Interviewer: A phenylalanine on a helix of Immunity protein 53, from Bacillales, marks the site this antibody Fv is modelled against.

The target sequence: MRKYVKLEVPEVNIHPLRITEGWKVNYNNFFEIDPRNLEPDDDCWFMFTESLLQLYHEKSSITLDLGWNLDISPDGNYLVWIIKNMDWENPIHEFTSDNYKKVIEYIEFHLKQITFTW

The starting Fv: VH: EVQLVQSGAEVKKPGESLKISCKGSGYRFLFFDIGWVRQMPGKGLEWMGDIYPLSGFTTYSEKFKVQVTISADKSISTAYLQWSSLKASDTAMYYCARLPLKNASDDELNTIYWGQGTLVTVSS VL: DIVMTQTPLSLSVTPGQPASISCRSSQSVLSKPRKSYLHWYLQKPGQSPQLLIYKASNRASGVPDRFSGSGSGTDFTLKISRVEAEDVGVYYCSQEFNLPYTFGQGTKVEIK

The predicted pose of the binder on its target:
Amino acid sequence: MRKYVKLEVPEVNIHPLRITEGWKVNYNNFFEIDPRNLEPDDDCWFMFTESLLQLYHEKSSITLDLGWNLDISPDGNYLVWIIKNMDWENPIHEFTSDNYKKVIEYIEFHLKQITFTW
Amino acid sequence: EVQLVQSGAEVKKPGESLKISCKGSGYRFLFFDIGWVRQMPGKGLEWMGDIYPLSGFTTYSEKFKVQVTISADKSISTAYLQWSSLKASDTAMYYCARLPLKNASDDELNTIYWGQGTLVTVSS
Amino acid sequence: DIVMTQTPLSLSVTPGQPASISCRSSQSVLSKPRKSYLHWYLQKPGQSPQLLIYKASNRASGVPDRFSGSGSGTDFTLKISRVEAEDVGVYYCSQEFNLPYTFGQGTKVEIK
């Protein structure tokens, strides 16, 4: 069990994601922090929760959702779901990785593809 | 212990501005969403919106998004609910709540904590 | 916004008798990646709301076993097997699945 401590305000920024035309940001708490660079007891693990980023593309009715699948746990990983018509039970694409750069590449690829297609 | 302490009751006139506060202590304030809930006299609970203090990102219910502003001051672990011009229909009890993490192993982290409420009365 | 509809809006119950409250969402709150977050709260007179049931069927810490929740997708039920005097108050369902979160209208439970 982690000890509960007071933190100073971390000097972190939201990742400057390349969001293409047509996408609305429902929420964005996806910070510029690579989990591979964090020690297991790092307080920055509090930034790794199931609700990191959600983008909605209205023309296609597609949602892109990013989370960390085990809240605050170093044993978790990123989970990207791409959902059409709010059908969360049947995602059209899914991607799982603990690799920060691969997750960014995957997200930006699909944002562009969907903007270009629709 | 996790505590949310809200500012005191307010009596206001229509057209006045107001900012009420919710100070969190006993937990890592920056990393938990703070929600605001309205309860009009004799009525039910309504989620108004929430803020993630670290990023400042806010979400509003459609009903409230042009009526109020939700903000936070990270340096003093405080969230705010603010009106630029109060109406008599804004008379209500307002609660803040620290929203839980959803898949953490600690019971405390998975628990919602409510403030004591702030009564706002708007009358001529 | 996901609309949550509770029935009934009020109940008058003889102590020791069961009670049942229904909650229906305007769209499914069940998803493979995020799991449904349909919760039940009790607001006792003069108090802040308190969590009873989370994720449709899990009792919160300290909640008596006479409270149970069931359902998935769009239809959910809270049951109280034997209503006691301290159970008086207003019961709310809440979806915390998609922002913005929403409450049902509430169900007032009174003792006959």
């Amino acid at each position: 069990m982690r000890k509960y401590v007071k933190l100073e305000v971390p000097e972190v920024n939201i990742h400057p994601l390349r969001i293409t035309e047509g996408w609305k940001v429902n929420y964005n708490n996806f910070f510029e922090i690579d989990p591979r660079n964090l020690e297991p007891d790092d307080d920055c693990w509090f930034m790794f929760t199931e609700s990191l980023l959600q983008l909605y593309h209205e023309k296609s009715s597609i949602t892109l959702d990013l989370g960390w699948n085990l809240d605050i746990s170093p044993d978790g990983n990123y989970l990207v779901w791409i959902i059409k018509n709010m059908d969360w039970e049947n995602p059209i694409h899914e991607f799982t990785s603990d690799n920060y750069k691969k997750v960014i590449e995957y997200i930006e690829f699909h944002l562009k593809q969907i903007t270009f297609t629709w | 212990e996790v505590q949310l302490v809200q500012s005191g009751a307010e009596v206001k006139k229509p057209g006045e501005s107001l900012k009420i506060s919710c100070k969190g202590s006993g937990y890592r304030f920056l990393f938990f969403d703070i929600g605001w809930v309205r309860q009009m006299p004799g009525k039910g609970l309504e989620w108004m919106g929430d803020i993630y203090p670290l990023s400042g990102f806010t979400t509003y219910s459609e009903k409230f998004k042009v009526q109020v502003t939700i903000s936070a001051d990270k340096s003093i672990s405080t969230a705010y609910l603010q009106w630029s011009s109060l109406k008599a229909s804004d008379t209500a009890m307002y609660y803040c709540a620290r929203l839980p993490l959803k898949n953490a192993s600690d019971d405390e982290l998975n628990t919602i904590y409510w403030g004591q409420g702030t009564l706002v009365t708007v009358s001529s | 916004d996901i609309v949550m509809t509770q029935t009934p809006l009020s109940l008058s119950v003889t102590p020791g008798q069961p009670a049942s409250i229904s909650c229906r969402s305007s769209q499914s709150v069940l998803s493979k990646p995020r799991k449904s977050y349909l919760h039940w709260y009790l607001q006792k007179p003069g108090q802040s709301p308190q969590l009873l049931i989370y994720k449709a069927s899990n009792r919160a810490s300290g909640v008596p076993d006479r409270f149970s929740g069931s359902g998935s997708g769009t239809d959910f039920t809270l049951k109280i097997s034997r209503v006691e005097a301290e159970d008086v108050g207003v019961y709310y369902c809440s979806q915390e699945f998609n922002l913005p979160y929403t409450f049902g209208q509430g169900t007032k439970v009174e003792i006959k």

How should I read the outcomes?

Designer: Every structure and binding verdict here comes from computation, not experiment. HC and LC mark the binder's heavy and light chains; unprefixed residues are the target's. Numbering is sequential along each chain. Each design modifies the best so far, the reference.

Interviewer: Is HC Arg28 to Lys, HC Leu109 to Ile and LC Ser28 to Tyr a gain, a loss or neutral?

Designer: A predicted loss. HC Lys28 keeps the salt bridge to Asp43, and HC Ile109 settles against that helical phenylalanine, Phe46. LC Tyr28 gives up only a faint touch on Glu89, so the contacts don't explain the drop.

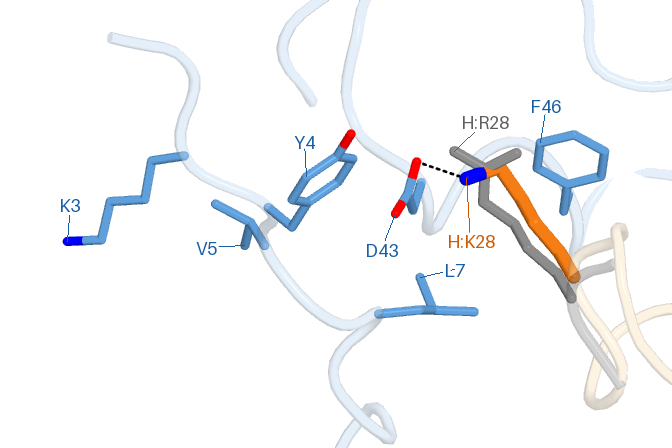
HC Arg28 to Lys near Asp43 and Phe46, with the old side chain gray, the new orange and target residues blue. In every panel, a dashed line is a polar contact in that particular model; the text follows the consensus of the predictions, so the two can differ.

Interviewer: What happens with HC Arg28 to Asp and HC Phe32 to Ser?

Designer: Predicted binding deteriorates sharply, with no reliable placement of the Fv. Plausibly, aspartate repels Asp43, formerly a salt-bridge partner, while serine removes a ring from Phe46.

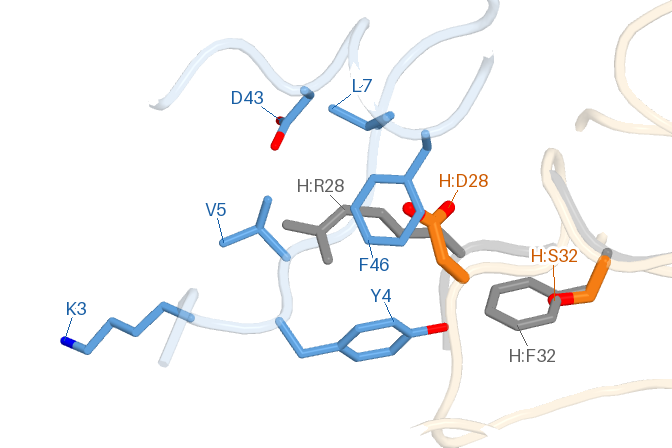
HC Arg28 to Asp and HC Phe32 to Ser, overlaid on the reference pose near Asp43 and Phe46.

Interviewer: Your verdict on HC Leu30 to Ile and LC Asn98 to Leu?

Designer: Favourable; predicted binding rises, and this becomes the reference. HC Ile30 reaches Pro10 as well as Val9. LC Leu98 lies against Trp88, which asparagine only grazes, and LC Ser28 and LC Arg34 gain hydrogen bonds to Glu89. Better nonpolar coverage may help at either edited site.

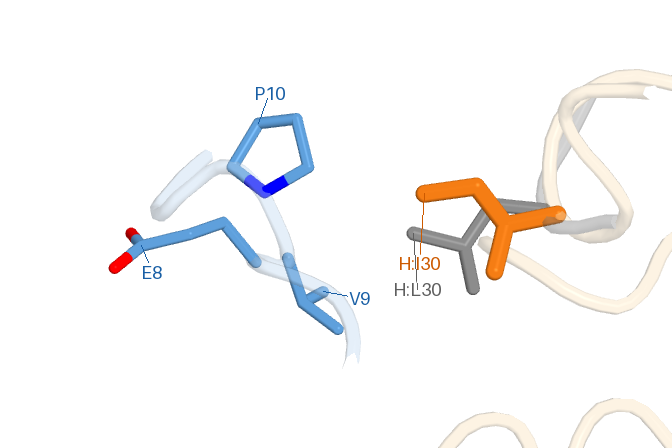
HC Leu30 to Ile beside Val9 and Pro10.

Interviewer: How would you label HC Tyr52 to Asn, HC Leu101 to Pro and LC Lys32 to Ser?

Designer: A large predicted loss, without a dependable pose. In the reference, HC Tyr52 covers Asn29 and Phe31, HC Leu101 meets Asp71 and Ile72, and LC Lys32 lies along Leu79 and Trp81. Smaller replacements probably uncover these patches.

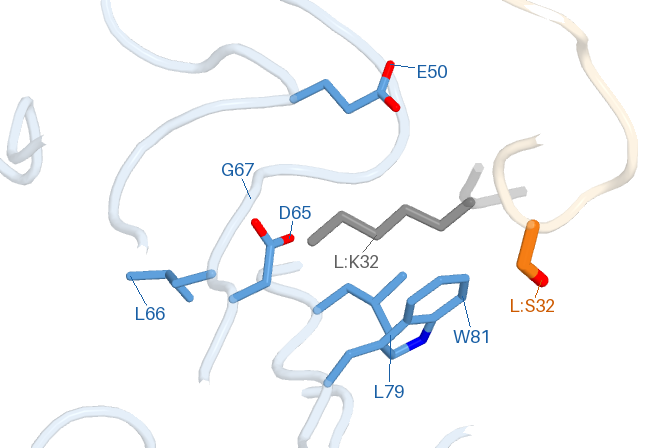
LC Lys32 to Ser near Leu79 and Trp81.

Interviewer: How does binding respond to HC Tyr52 to Phe, HC Leu54 to Ile and LC Phe97 to Tyr?

Designer: It is predicted to fall steeply, leaving the pose uncertain. These conservative edits remove a hydroxyl near Asn29, move a branch beside Phe31 and Met47, and add a hydroxyl near Trp88. At least one of those fits may be exacting.

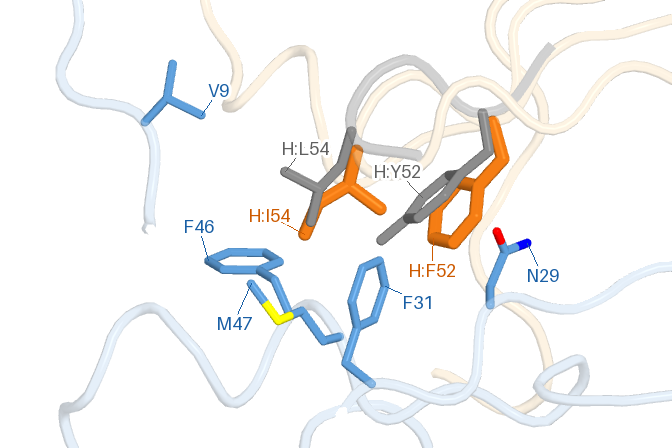
HC Tyr52 to Phe and HC Leu54 to Ile, overlaid on the reference pose near Asn29, Phe31 and Met47.

Interviewer: How do you judge HC Tyr52 to Leu, LC Lys32 to Phe and LC Leu99 to Tyr?

Designer: Very unfavourable in prediction, and no trustworthy complex emerges. The ring against Phe31 goes, as does the flexible, charged chain along Trp81. LC Leu99 has no stable contact to lose, though tyrosine could crowd its neighbours.

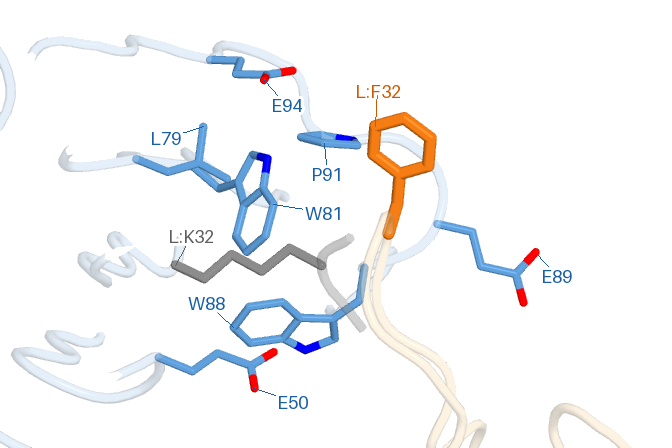
LC Lys32 to Phe near Leu79 and Trp81.

Interviewer: Gain, loss or neutral for HC Phe31 to Leu, HC Tyr52 to Arg and HC Leu101 to Pro?

Designer: A large computed loss, with the pose unresolved. Leucine may not span Pro10, Phe46 and Met47 as HC Phe31 does. Arginine brings charge toward target Phe31, and proline could distort the loop facing Asp71.

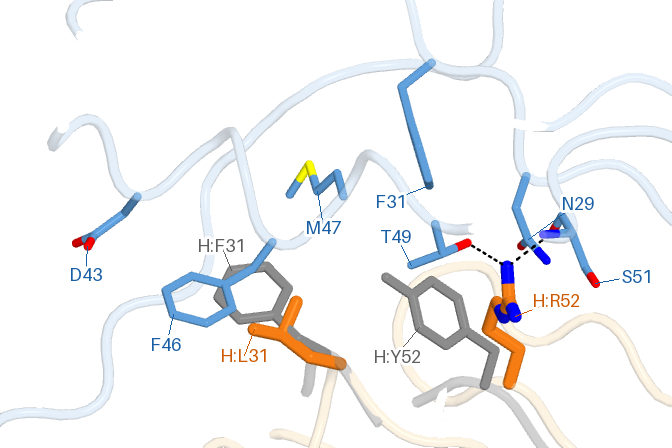
HC Tyr52 to Arg and HC Phe31 to Leu near target Phe31, Phe46 and Met47.

Interviewer: What happens with HC Asn103 to Asp, LC Leu30 to Ser and LC Pro33 to Tyr?

Designer: Predicted binding stays about level, so the reference stands. Where proline just brushes Asn69, LC Tyr33 contacts Glu50, Trp68, Asn69 and Leu79, and LC Lys35 gains a salt bridge to Glu50. But HC Asp103 replaces a hydrogen bond to Glu50 with a like charge, and LC Ser30 and LC Arg34 lose Glu89. These effects may cancel.

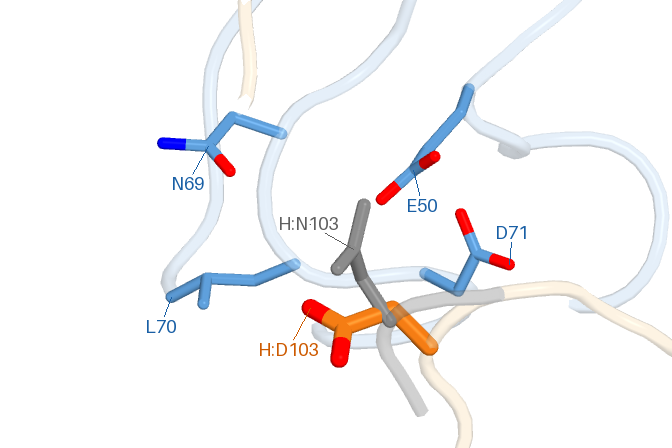
HC Asn103 to Asp near Glu50 and Asp71.

Interviewer: Your verdict on HC Ile30 to Lys, HC Ala104 to Tyr and LC Leu98 to His?

Designer: Unfavourable; modelled binding goes down. HC Lys30 lets go of Val9 and Pro10, and HC Phe31 also loses Pro10. That may outweigh HC Tyr104's new packing against Asp71 and Ile72. LC His98 still meets Trp88.

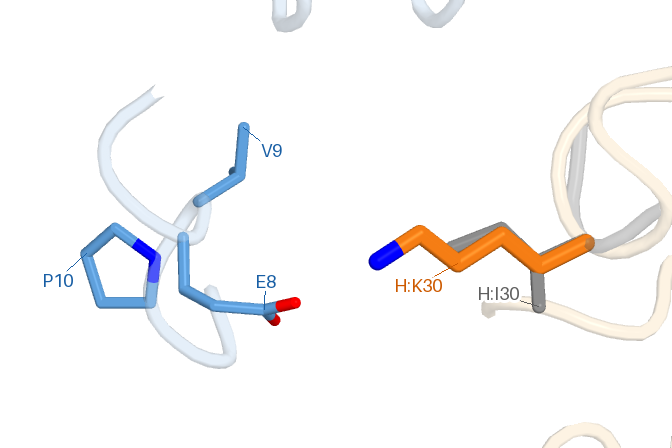
HC Ile30 to Lys beside Val9 and Pro10.

Interviewer: Which label fits HC Phe31 to Tyr and HC Tyr52 to Ala?

Designer: A large predicted loss, with no credible pose. Alanine probably leaves Asn29 and Phe31 uncovered, while the added hydroxyl may sit poorly among nonpolar Pro10, Phe46 and Met47.

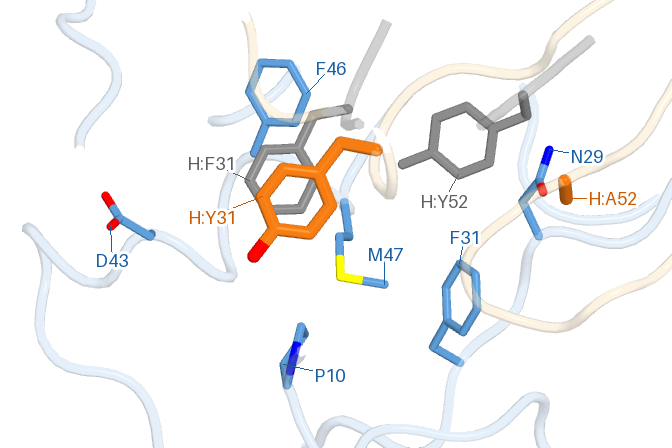
HC Phe31 to Tyr and HC Tyr52 to Ala near target Asn29, Phe31 and Phe46.

Interviewer: What do HC Arg28 to Lys and LC Pro33 to Tyr do together?

Designer: Predicted binding improves, and both edits join the reference. HC Lys28 keeps the Asp43 salt bridge and leans on Phe46. LC Tyr33 turns a glancing contact into packing against Glu50, Asn69 and Leu79, plus a hydrogen bond to Glu50's backbone. Together they apparently outweigh hydrogen bonds lost elsewhere to Glu50 and Glu89, though neither edit is tested alone.

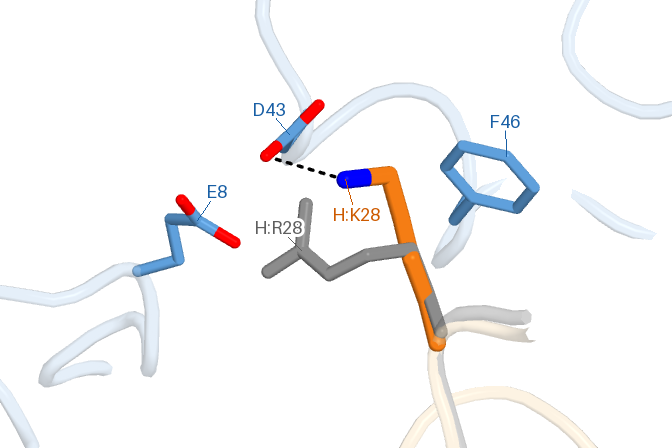
HC Arg28 to Lys near Glu8, Asp43 and Phe46.

Interviewer: How do you judge HC Tyr52 to Asn, HC Ser55 to Asn and LC Tyr33 to Ile?

Designer: Unfavourable; predicted binding drops far. The asparagines hydrogen-bond to Asn29 and Asn28's backbone, but neither position now covers Phe31. LC Ile33 scarcely reaches Glu50 and Asn69, and HC Lys28 loses packing too. Polar bonds seem a poor substitute for buried surface here.

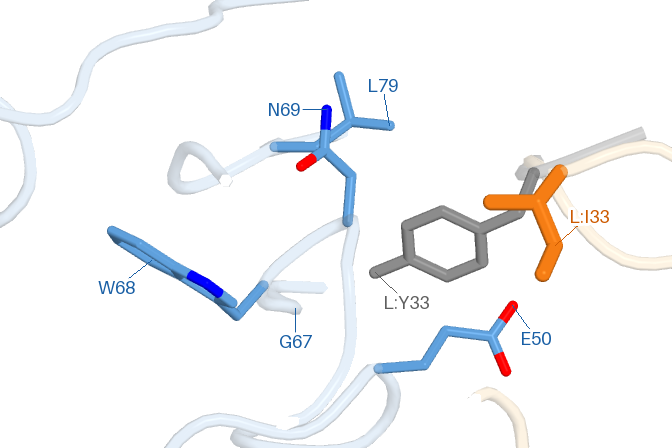
LC Tyr33 to Ile near Glu50, Asn69 and Leu79.

Interviewer: Gain, loss or neutral for LC Ser31 to Asp and LC Leu98 to Asn?

Designer: A large predicted loss. LC Asp31 puts negative charge near Glu50, where serine makes no lasting contact, and LC Tyr33 loses its hydrogen bond there. LC Asn98 leaves Trp88. Repulsion and lost packing could both contribute.

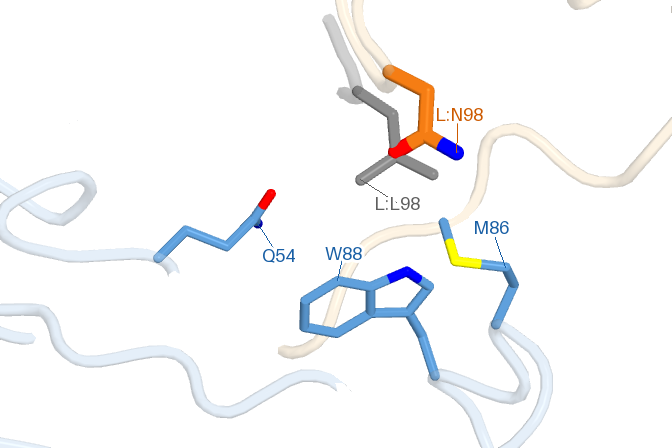
LC Leu98 to Asn near Met86 and Trp88.

Interviewer: What happens with HC Phe57 to Asn and LC Lys32 to Tyr?

Designer: Modelled binding deteriorates greatly. HC Asn57 trades packing along the Val25 to Tyr27 strand for hydrogen bonds to Asn28 and Asn29. LC Tyr32 keeps Leu79 and Trp81 but lacks lysine's salt bridge to Asp65. Either loss may matter.

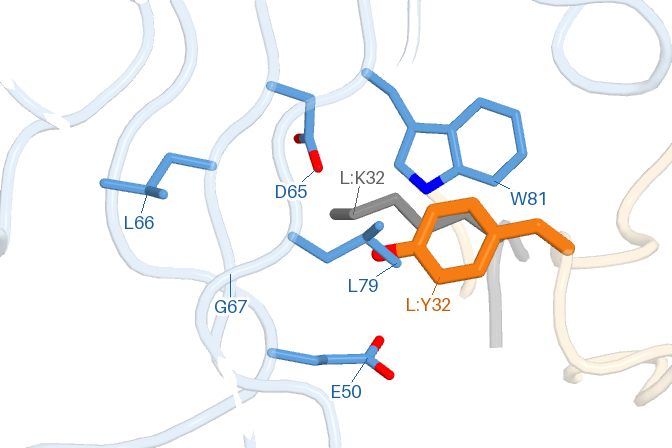
LC Lys32 to Tyr near Asp65, Leu79 and Trp81.

Interviewer: Your verdict on HC Asp33 to Asn, HC Ile34 to Val and HC Ala104 to Ser?

Designer: Favourable; predicted binding rises, making this the reference. Neither of the first two positions holds a target contact before or after, and HC Ser104, like alanine, only skims Asp71. However, HC Asn103 gains hydrogen bonds to Asn69 and Asp71's backbone. The benefit may be indirect, through loop shape or less negative charge facing an acidic site.

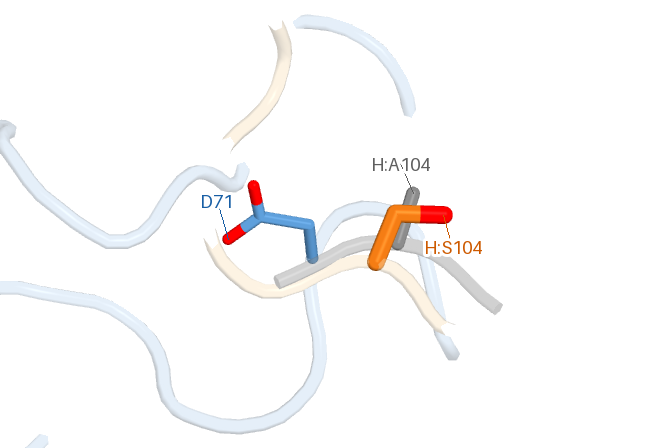
HC Ala104 to Ser beside Asp71.

Interviewer: Which design is best overall?

Designer: That one, predicted to bind far better than the start, with a confidently modelled interface. It carries HC Lys28, HC Ile30, HC Asn33, HC Val34, HC Ser104, LC Tyr33 and LC Leu98.

Its sequence: VH: EVQLVQSGAEVKKPGESLKISCKGSGYKFIFFNVGWVRQMPGKGLEWMGDIYPLSGFTTYSEKFKVQVTISADKSISTAYLQWSSLKASDTAMYYCARLPLKNSSDDELNTIYWGQGTLVTVSS VL: DIVMTQTPLSLSVTPGQPASISCRSSQSVLSKYRKSYLHWYLQKPGQSPQLLIYKASNRASGVPDRFSGSGSGTDFTLKISRVEAEDVGVYYCSQEFLLPYTFGQGTKVEIK

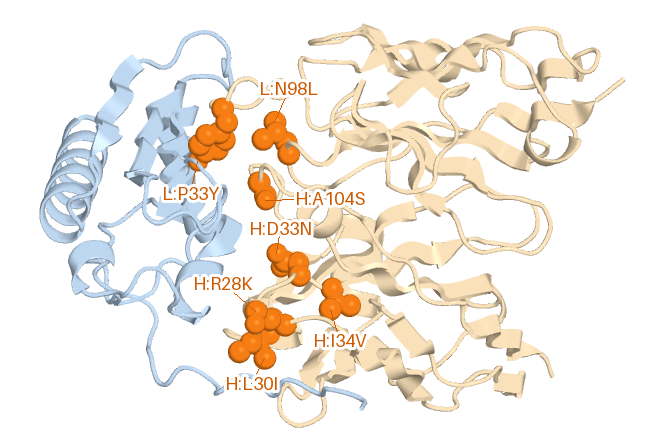
The final complex, target pale blue and binder pale orange, with side chains changed from the start as orange spheres.

Interviewer: What does this target want from a binder?

Designer: The predictions favour rings and branched nonpolar side chains over its hydrophobic patches: HC Ile30 on Val9, HC Phe31 and HC Phe32 on Phe46, HC Tyr52 and HC Leu54 on target Phe31, HC Phe57 along Val25 to Tyr27, LC Tyr33 between Glu50 and Leu79, and LC Phe97 and LC Leu98 on Trp88. They also favour positive partners for its acids: HC Lys28 for Asp43, HC Lys102 for Glu50 and LC Lys32 for Asp65.

Because the edits come in groups, single-position lessons are inferences. Still, the predictions argue against adding acids near Asp43 or Glu50, trading packing for small polar groups, or replacing HC Tyr52.